Q: What surface of the target does the binder cover?

A: A mostly helical patch of rubrerythrin, where nonpolar side chains lie among charged ones. All structures and binding outcomes here are computed predictions, not laboratory measurements.

Q: The target sequence is: MRFEQVRDILGHAREFHKYLGEFYQNLVEQEEAARIKMLLEYLGRHEKFLEQGIASFEENASEQVLDTWFQFTQDKATLKLPNGNNIKSNMSVEDVIRMGLELDNCLIKLYKDAAEESEVPEVKEVFNNLLKMEQEEEHHLVRAALDSRDI

The starting 90-residue minibinder is: SESELDEMFLRIAKKVEPYDPDAILFLIKLMDVIEEYKDEDLNIKITIEDGVIRARIKDENGEVKEYSYELKSSKVEDDTFTLRLRRKKR

Computed backbone of the complex, before any changes:
């Protein structure tokens, strides 16, 4: 069993979103296809929005909330940083969407686990809101992948 | 040219993205539509007017297709983008 505080989980999540935003922006600079650049900027903006949302909550939350402890049963979600060396050249729209969905799934699992393990209503609400935002992004990306004719 | 098409879309994207990032997905799908014309010369007009992106694509036969997207914000400045896309047969 492992114990973590709300502040630690939020800090890790915020830094992960910050890293993803920077990762997507660096890919923008490496890509030549306008369509791919635009999609990467979209993904980067989403990550920056979530980073800022977490930072805002950290600034406004009480120390009591931030110092709340979680007890994780061993299935701690692992946030794996993407490795730029594994990024193939000439990515398609589908490739970028698949990458975004894989990274979002890691966050969805983390936020779902955190919401389920919390007994404090305010903490549970924060992680449920983050979970909802990531699930909405997932739906947007899936919709973008399914039918290019449906504008 | 195709580079001019890309440049036009990148300029539109920079203008709308700060106010409504979901508009980027519309622009990407619009580029897919343009690619379906393959070897046809096209006249493309995209306007931002009163918070609405409107696109008119006129093909070689004079046939026009129109597409629109309502921005989440009316703060995007009105603008007009036009391009005569010339294509070479393969």
């Amino acid at each position: 069993m492992r114990f973590e505080q709300v502040r630690d989980i939020l800090g890790h999540a915020r830094e992960f979103h910050k890293y993803l935003g920077e990762f997507y922006q660096n890919l923008v600079e490496q890509e030549e296809a306008a369509r791919i650049k635009m999609l990467l900027e979209y993904l980067g903006r989403h990550e920056k929005f979530l980073e800022q949302g977490i930072a805002s909550f950290e600034e406004n939350a009480s120390e009591q909330v931030l110092d709340t402890w979680f007890q994780f049963t061993q299935d701690k979600a692992t946030l794996k940083l993407p490795n730029g060396n594994n990024i193939k050249s000439n990515m398609s729209v589908e490739d970028v969407i698949r990458m975004g969905l894989e990274l979002d799934n890691c966050l969805i699992k983390l936020y779902k686990d955190a919401a389920e393990e919390s007994e404090v209503p305010e903490v549970k609400e924060v992680f449920n809101n983050l979970l909802k935002m990531e699930q909405e992004e997932e739906h947007h990306l899936v919709r973008a992948a399914l039918d290019s004719r449906d504008i | 040219s195709e580079s001019e098409l890309d440049e036009m879309f990148l300029r539109i994207a920079k203008k709308v993205e700060p106010y409504d990032p979901d508009a980027i997905l519309f622009l990407i799908k619009l580029m897919d539509v343009i690619e379906e014309y393959k070897d046809e010369d096209l006249n493309i007009k995209i306007t931002i007017e009163d918070g609405v992106i409107r696109a008119r694509i006129k093909d070689e036969n004079g046939e026009v297709k129109e597409y629109s997207y309502e921005l989440k914000s009316s703060k995007v400045e009105d603008d007009t983008f036009t391009l005569r896309l010339r294509r070479k047969k393969r």

Call the best design so far the template. What is the net effect of changing binder Phe26 to Trp?

A: A predicted gain in binding, so this becomes the template. Either ring, on the binder's second helix, rests against target Ile151, and the larger may cover it better. Elsewhere, binder Asp22 gains a hydrogen bond to target Tyr42.

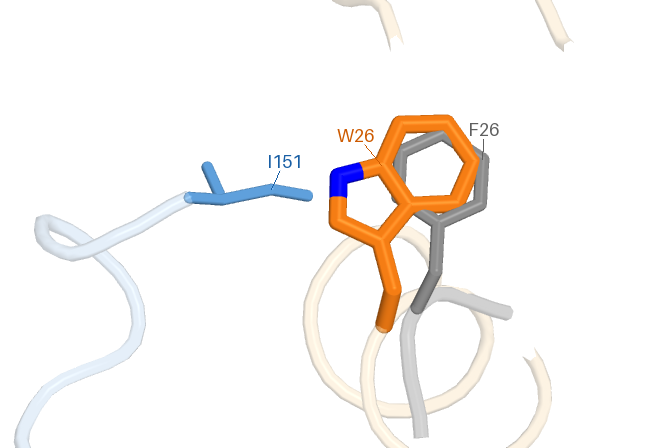
Phe26 to Trp beside target Ile151, with the old side chain gray, the new one orange and target residues blue. The close-ups each come from a single predicted structure, whose polar contacts are dashed; the text goes by what most predictions agree on, which may be fewer bonds.

Q: Should I worry about changing Glu17 to Tyr, Pro21 to Asp and Ile24 to Thr together?

A: No, predicted binding improves greatly, and all three carry forward. In the first helix, binder Tyr17 still touches target Arg45 but gives up glutamate's salt bridge. Binder Asp21 now supplies one, keeping proline's contact with target Tyr42. Binder Thr24, like isoleucine, meets target Met38 and Tyr42. No single change can take the credit.

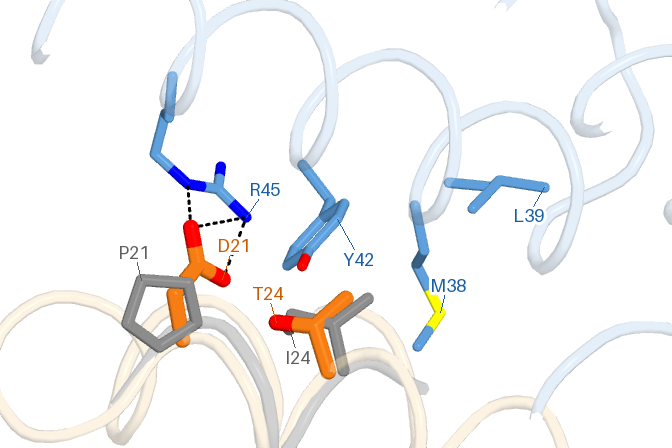
Ile24 to Thr and Pro21 to Asp, with target Met38, Tyr42 and Arg45.

Q: Does the template gain or lose affinity with Ala13 to Ser and Asp21 to Ser?

A: It loses much of its predicted affinity. Binder Ser13 lies against target Met38. Binder Ser21 touches target Tyr42 and Arg45 but, being neutral, cannot keep the salt bridge, which may explain the loss.

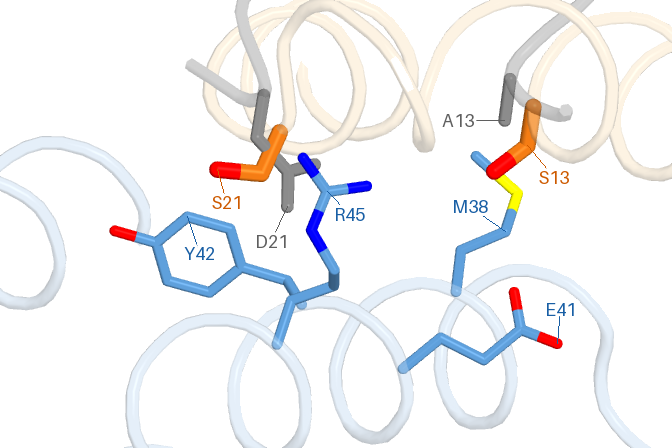
Asp21 to Ser and Ala13 to Ser, with target Met38, Tyr42 and Arg45.

Q: Tell me whether Asp21 to Phe affects binding.

A: It seems to: modelled binding weakens sharply. The ring reaches target Leu39, Tyr42, His140, Leu141 and Ala144, but the salt bridge goes, and binder Thr24 and Leu25 leave target Tyr42. The new packing apparently cannot compensate.

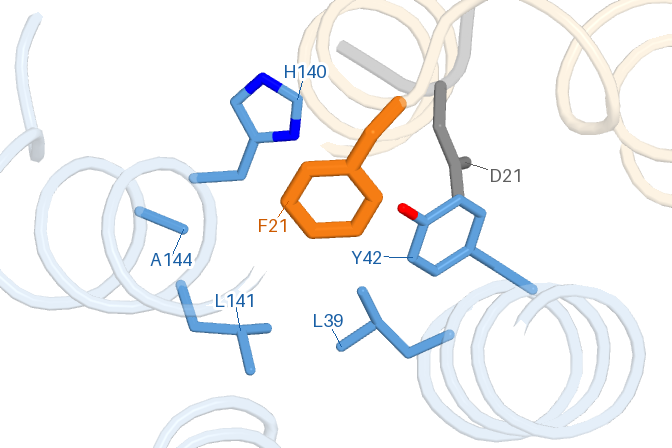
Asp21 to Phe near target Leu39, Tyr42 and His140, with the old binder laid onto the new pose.

Q: What is the net effect of Ile28 to Asp?

A: A large predicted loss. Binder Ile28, in the second helix, nestles against target Arg35, Met38 and Leu39. The variant cannot be placed reliably, so its contacts are unknown, but burying a charge beside methionine and leucine is probably costly.

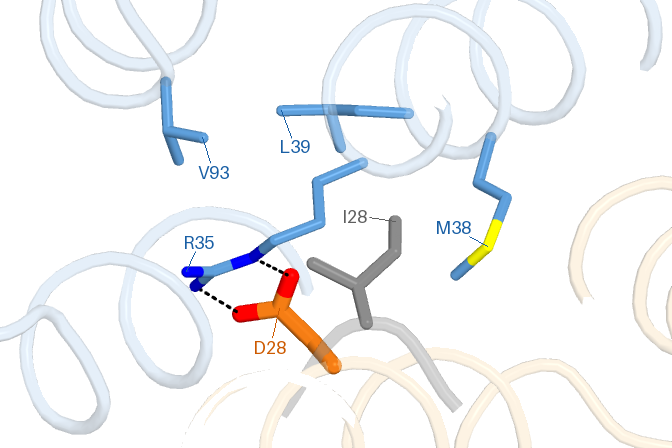
Ile28 to Asp, with target Arg35, Met38 and Leu39.

Q: Is pairing Leu30 to Val with Asp32 to Gly a concern?

A: Yes, binding is predicted to worsen. Binder Val30 only grazes target Ile151, which leucine packs against, and binder Gly32 loses the salt bridge to target Arg35. Glycine may also loosen the second helix.

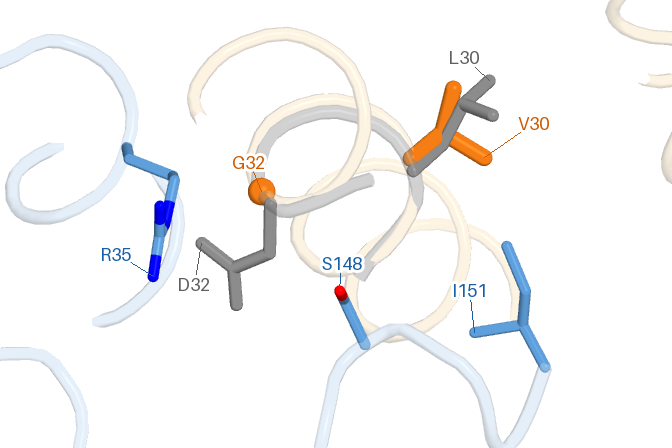
Asp32 to Gly and Leu30 to Val, with target Arg35, Ser148 and Ile151.

Q: Does affinity rise or fall with Asp6 to Val, Asp21 to Gln and Leu25 to Val?

A: Predicted affinity falls steeply. In the template, binder Asp6 touches target Ala34, binder Asp21 pairs with target Arg45, and binder Leu25 meets target Tyr42, His140 and Ala144. Lost charge and reach could both matter, but no dependable arrangement emerges to show this.

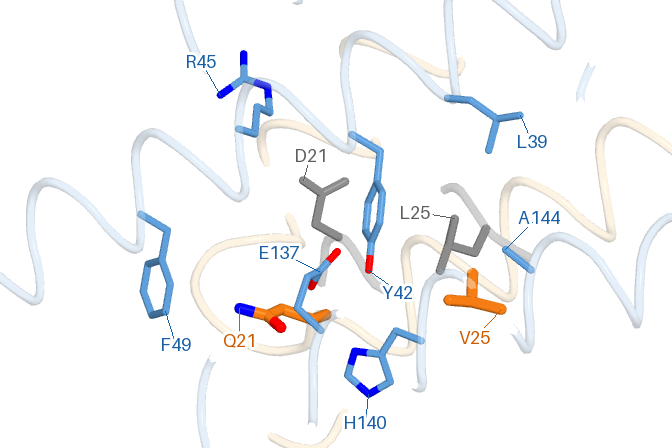
Leu25 to Val and Asp21 to Gln, with target Tyr42, Arg45, His140 and Ala144.

Q: Does Tyr17 to Leu make a difference?

A: It appears to: computed binding is much weaker. Binder Leu17 touches target Glu41 and Arg45, yet binder Asp21 loses its salt bridge to that arginine. Tyrosine's flat ring may hold the arginine in position for pairing.

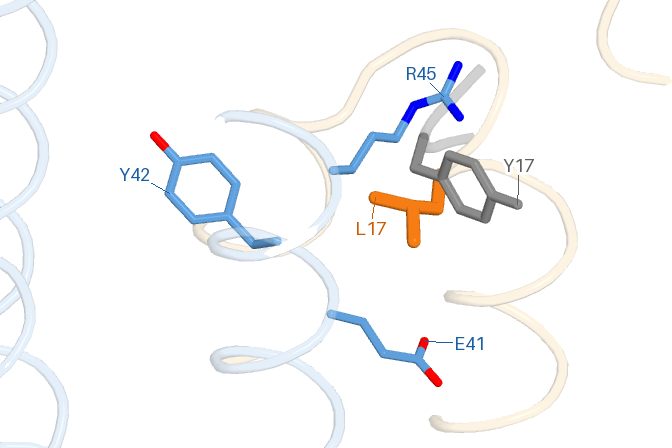
Tyr17 to Leu, with target Glu41, Tyr42 and Arg45.

Q: What is the net result of Leu10 to Glu with Asp22 to Arg?

A: A predicted gain, and both join the template. Binder Glu10, in the first helix, keeps leucine's contacts with target Ala34 and Met38 and adds a salt bridge to target Lys37. Where binder Asp22 hardly reaches the surface, arginine pairs with target Glu137 and leans on target His140. Either new charge pair could contribute.

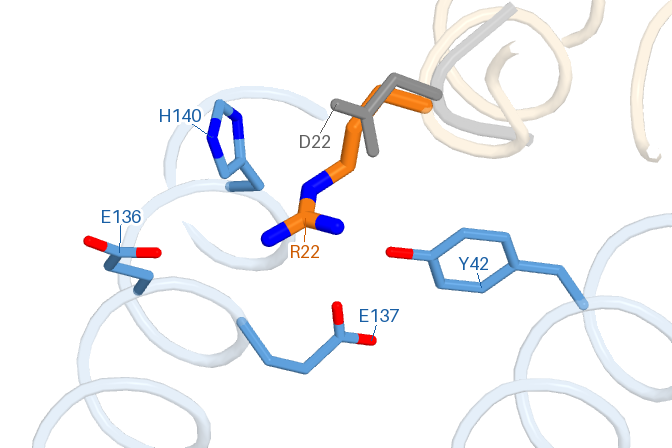
Asp22 to Arg, with target Glu136, Glu137 and His140.

Q: Should I be wary of combining Asp21 to Pro, Arg22 to Ile and Leu30 to Phe?

A: Yes, binding is expected to be far worse. Binder Pro21 and Ile22 both touch target Tyr42, and binder Phe30 retains contact with target Ile151. But the salt bridges to target Arg45 and Glu137 vanish, a plausible cause.

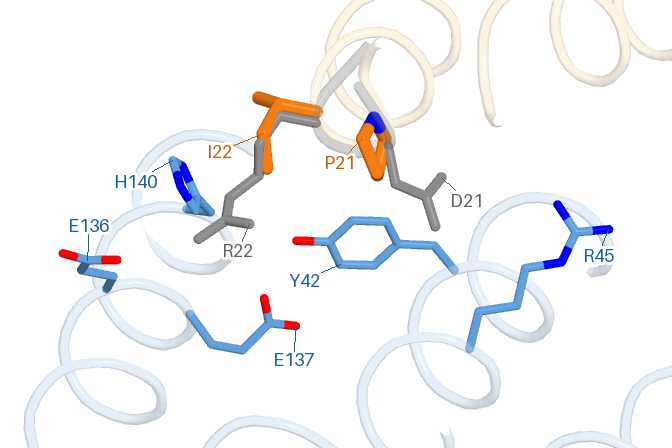
Arg22 to Ile and Asp21 to Pro, with target Tyr42, Arg45, Glu137 and His140.

Q: Is affinity gained or lost with Tyr17 to Met and Arg22 to Asp?

A: A great deal is lost in the prediction. Binder Met17 contacts target Glu41 and Arg45 but offers no ring. Binder Asp22 still touches target His140 but cannot pair with the negative target Glu137. This trial does not separate the two effects.

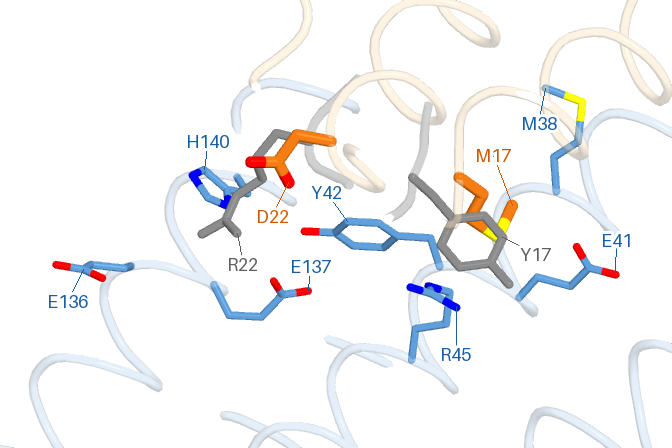
Arg22 to Asp and Tyr17 to Met, with target Glu41, Arg45, Glu137 and His140.

Q: Tell me whether Thr24 to Leu matters.

A: It seems to: predicted binding drops sharply. Binder Leu24 stays against target Tyr42 but trades target Met38 for Glu41, and binder Asp21 and Arg22 both lose their salt bridges. Leucine's shape may disturb the helix's seating. Size alone is a doubtful explanation, since isoleucine reaches target Met38 in earlier designs.

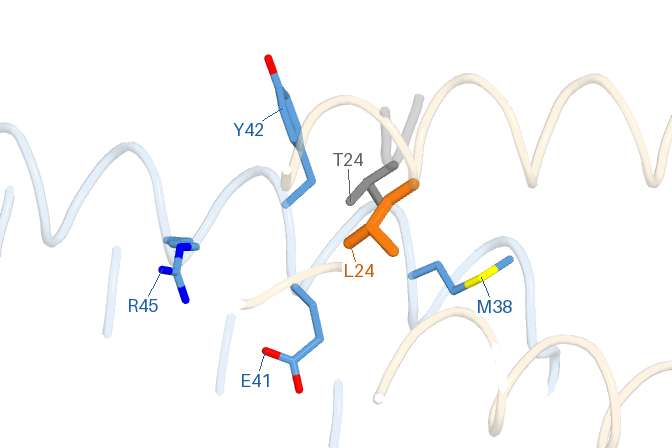
Thr24 to Leu, with target Met38, Glu41 and Tyr42.

Q: What do Asp21 to Phe and Leu27 to Tyr do overall?

A: They bring a large predicted loss, with no trustworthy placement of the binder. In the template, binder Leu27 only brushes target Met38, and tyrosine's effect is unclear. Phenylalanine removes the charge facing target Arg45 and already fares badly alone.

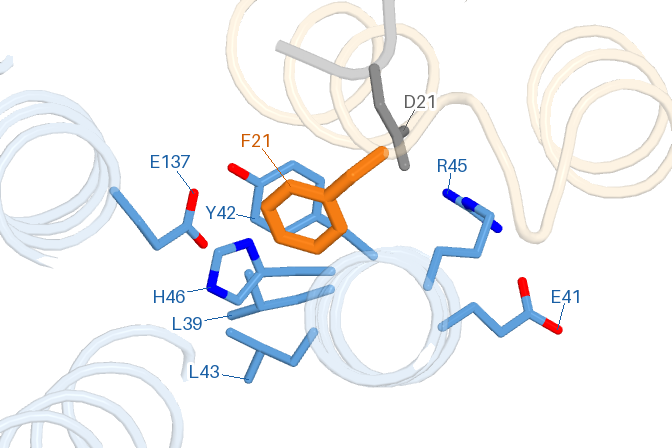
Asp21 to Phe near target Tyr42 and Arg45, with the variant laid onto the earlier design's pose.

Q: Should Asp6 to Trp worry me?

A: Yes, modelled binding worsens greatly. Binder Trp6, early in the first helix, spreads beyond target Ala34 onto Lys37 and Met38. It seems to displace binder Glu10, which loses all three contacts and sits near the like charge of target Glu41.

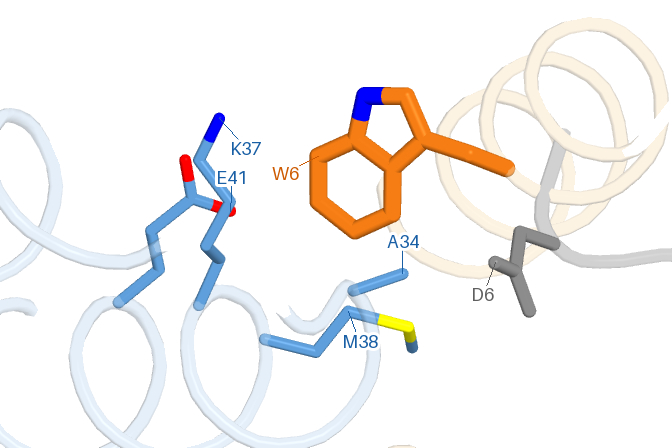
Asp6 to Trp, with target Ala34, Lys37, Met38 and Glu41.

Q: Do Glu10 to Lys, Ala13 to Ile and Met31 to Ile together raise or lower affinity?

A: They lower predicted affinity. All three new side chains touch target Met38, but binder Lys10 cannot pair with target Lys37, and binder Ile31 lacks methionine's contact with target Arg35. Those losses may outweigh the closer packing of binder Ile13.

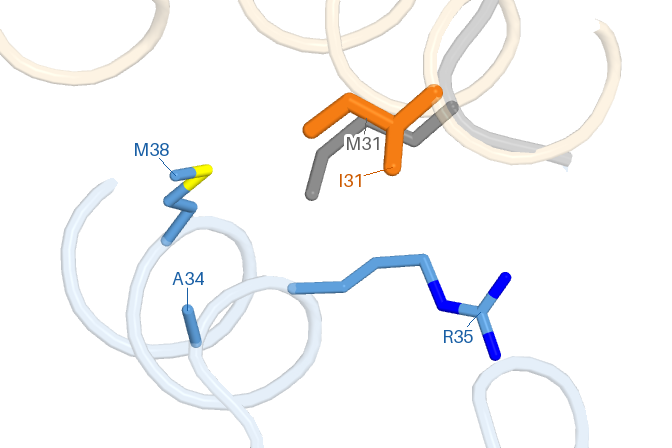
Met31 to Ile, with target Ala34, Arg35 and Met38.

Q: Which design is best overall?

A: The template carrying Leu10 to Glu, Glu17 to Tyr, Pro21 to Asp, Asp22 to Arg, Ile24 to Thr and Phe26 to Trp. It is predicted to bind far better than the start, with a confidently modelled interface.

Its sequence is: SESELDEMFERIAKKVYPYDDRATLWLIKLMDVIEEYKDEDLNIKITIEDGVIRARIKDENGEVKEYSYELKSSKVEDDTFTLRLRRKKR

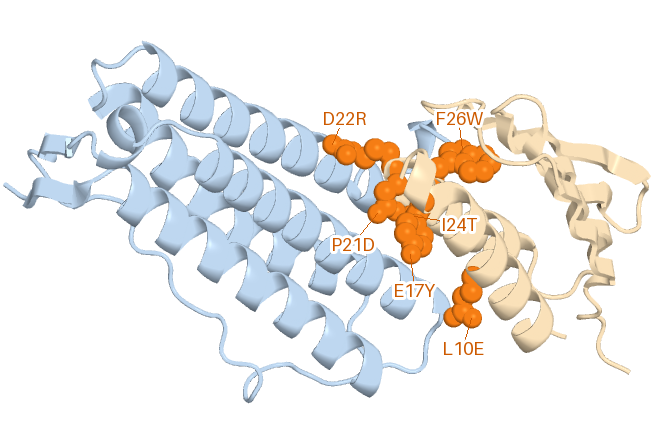
The final complex, with the target pale blue, the binder pale orange and side chains that differ from the start as orange spheres.

Q: What does this target want from a binder?

A: The predictions favor a helix with a largely nonpolar face bordered by complementary charges. Binder Thr24, Leu25, Ile28 and Met31 cover the patch around target Met38, Leu39 and Tyr42, while binder Trp26, Leu30, Val33 and Tyr67 gather around target Ile151.

Around these, they favor acidic side chains at binder position 21 for target Arg45, position 10 for target Lys37, and positions 32 and 35 for target Arg35. They also favor binder Arg22 facing target Glu137, and binder Tyr17 against target Arg45. Among the charges, binder Asp21 has the best support; the others are changed only in combination or, for binder Glu35, never.

The predictions argue against a charge at binder position 28, leucine at 17 or 24, tryptophan at 6, and trading a salt bridge for extra nonpolar contact.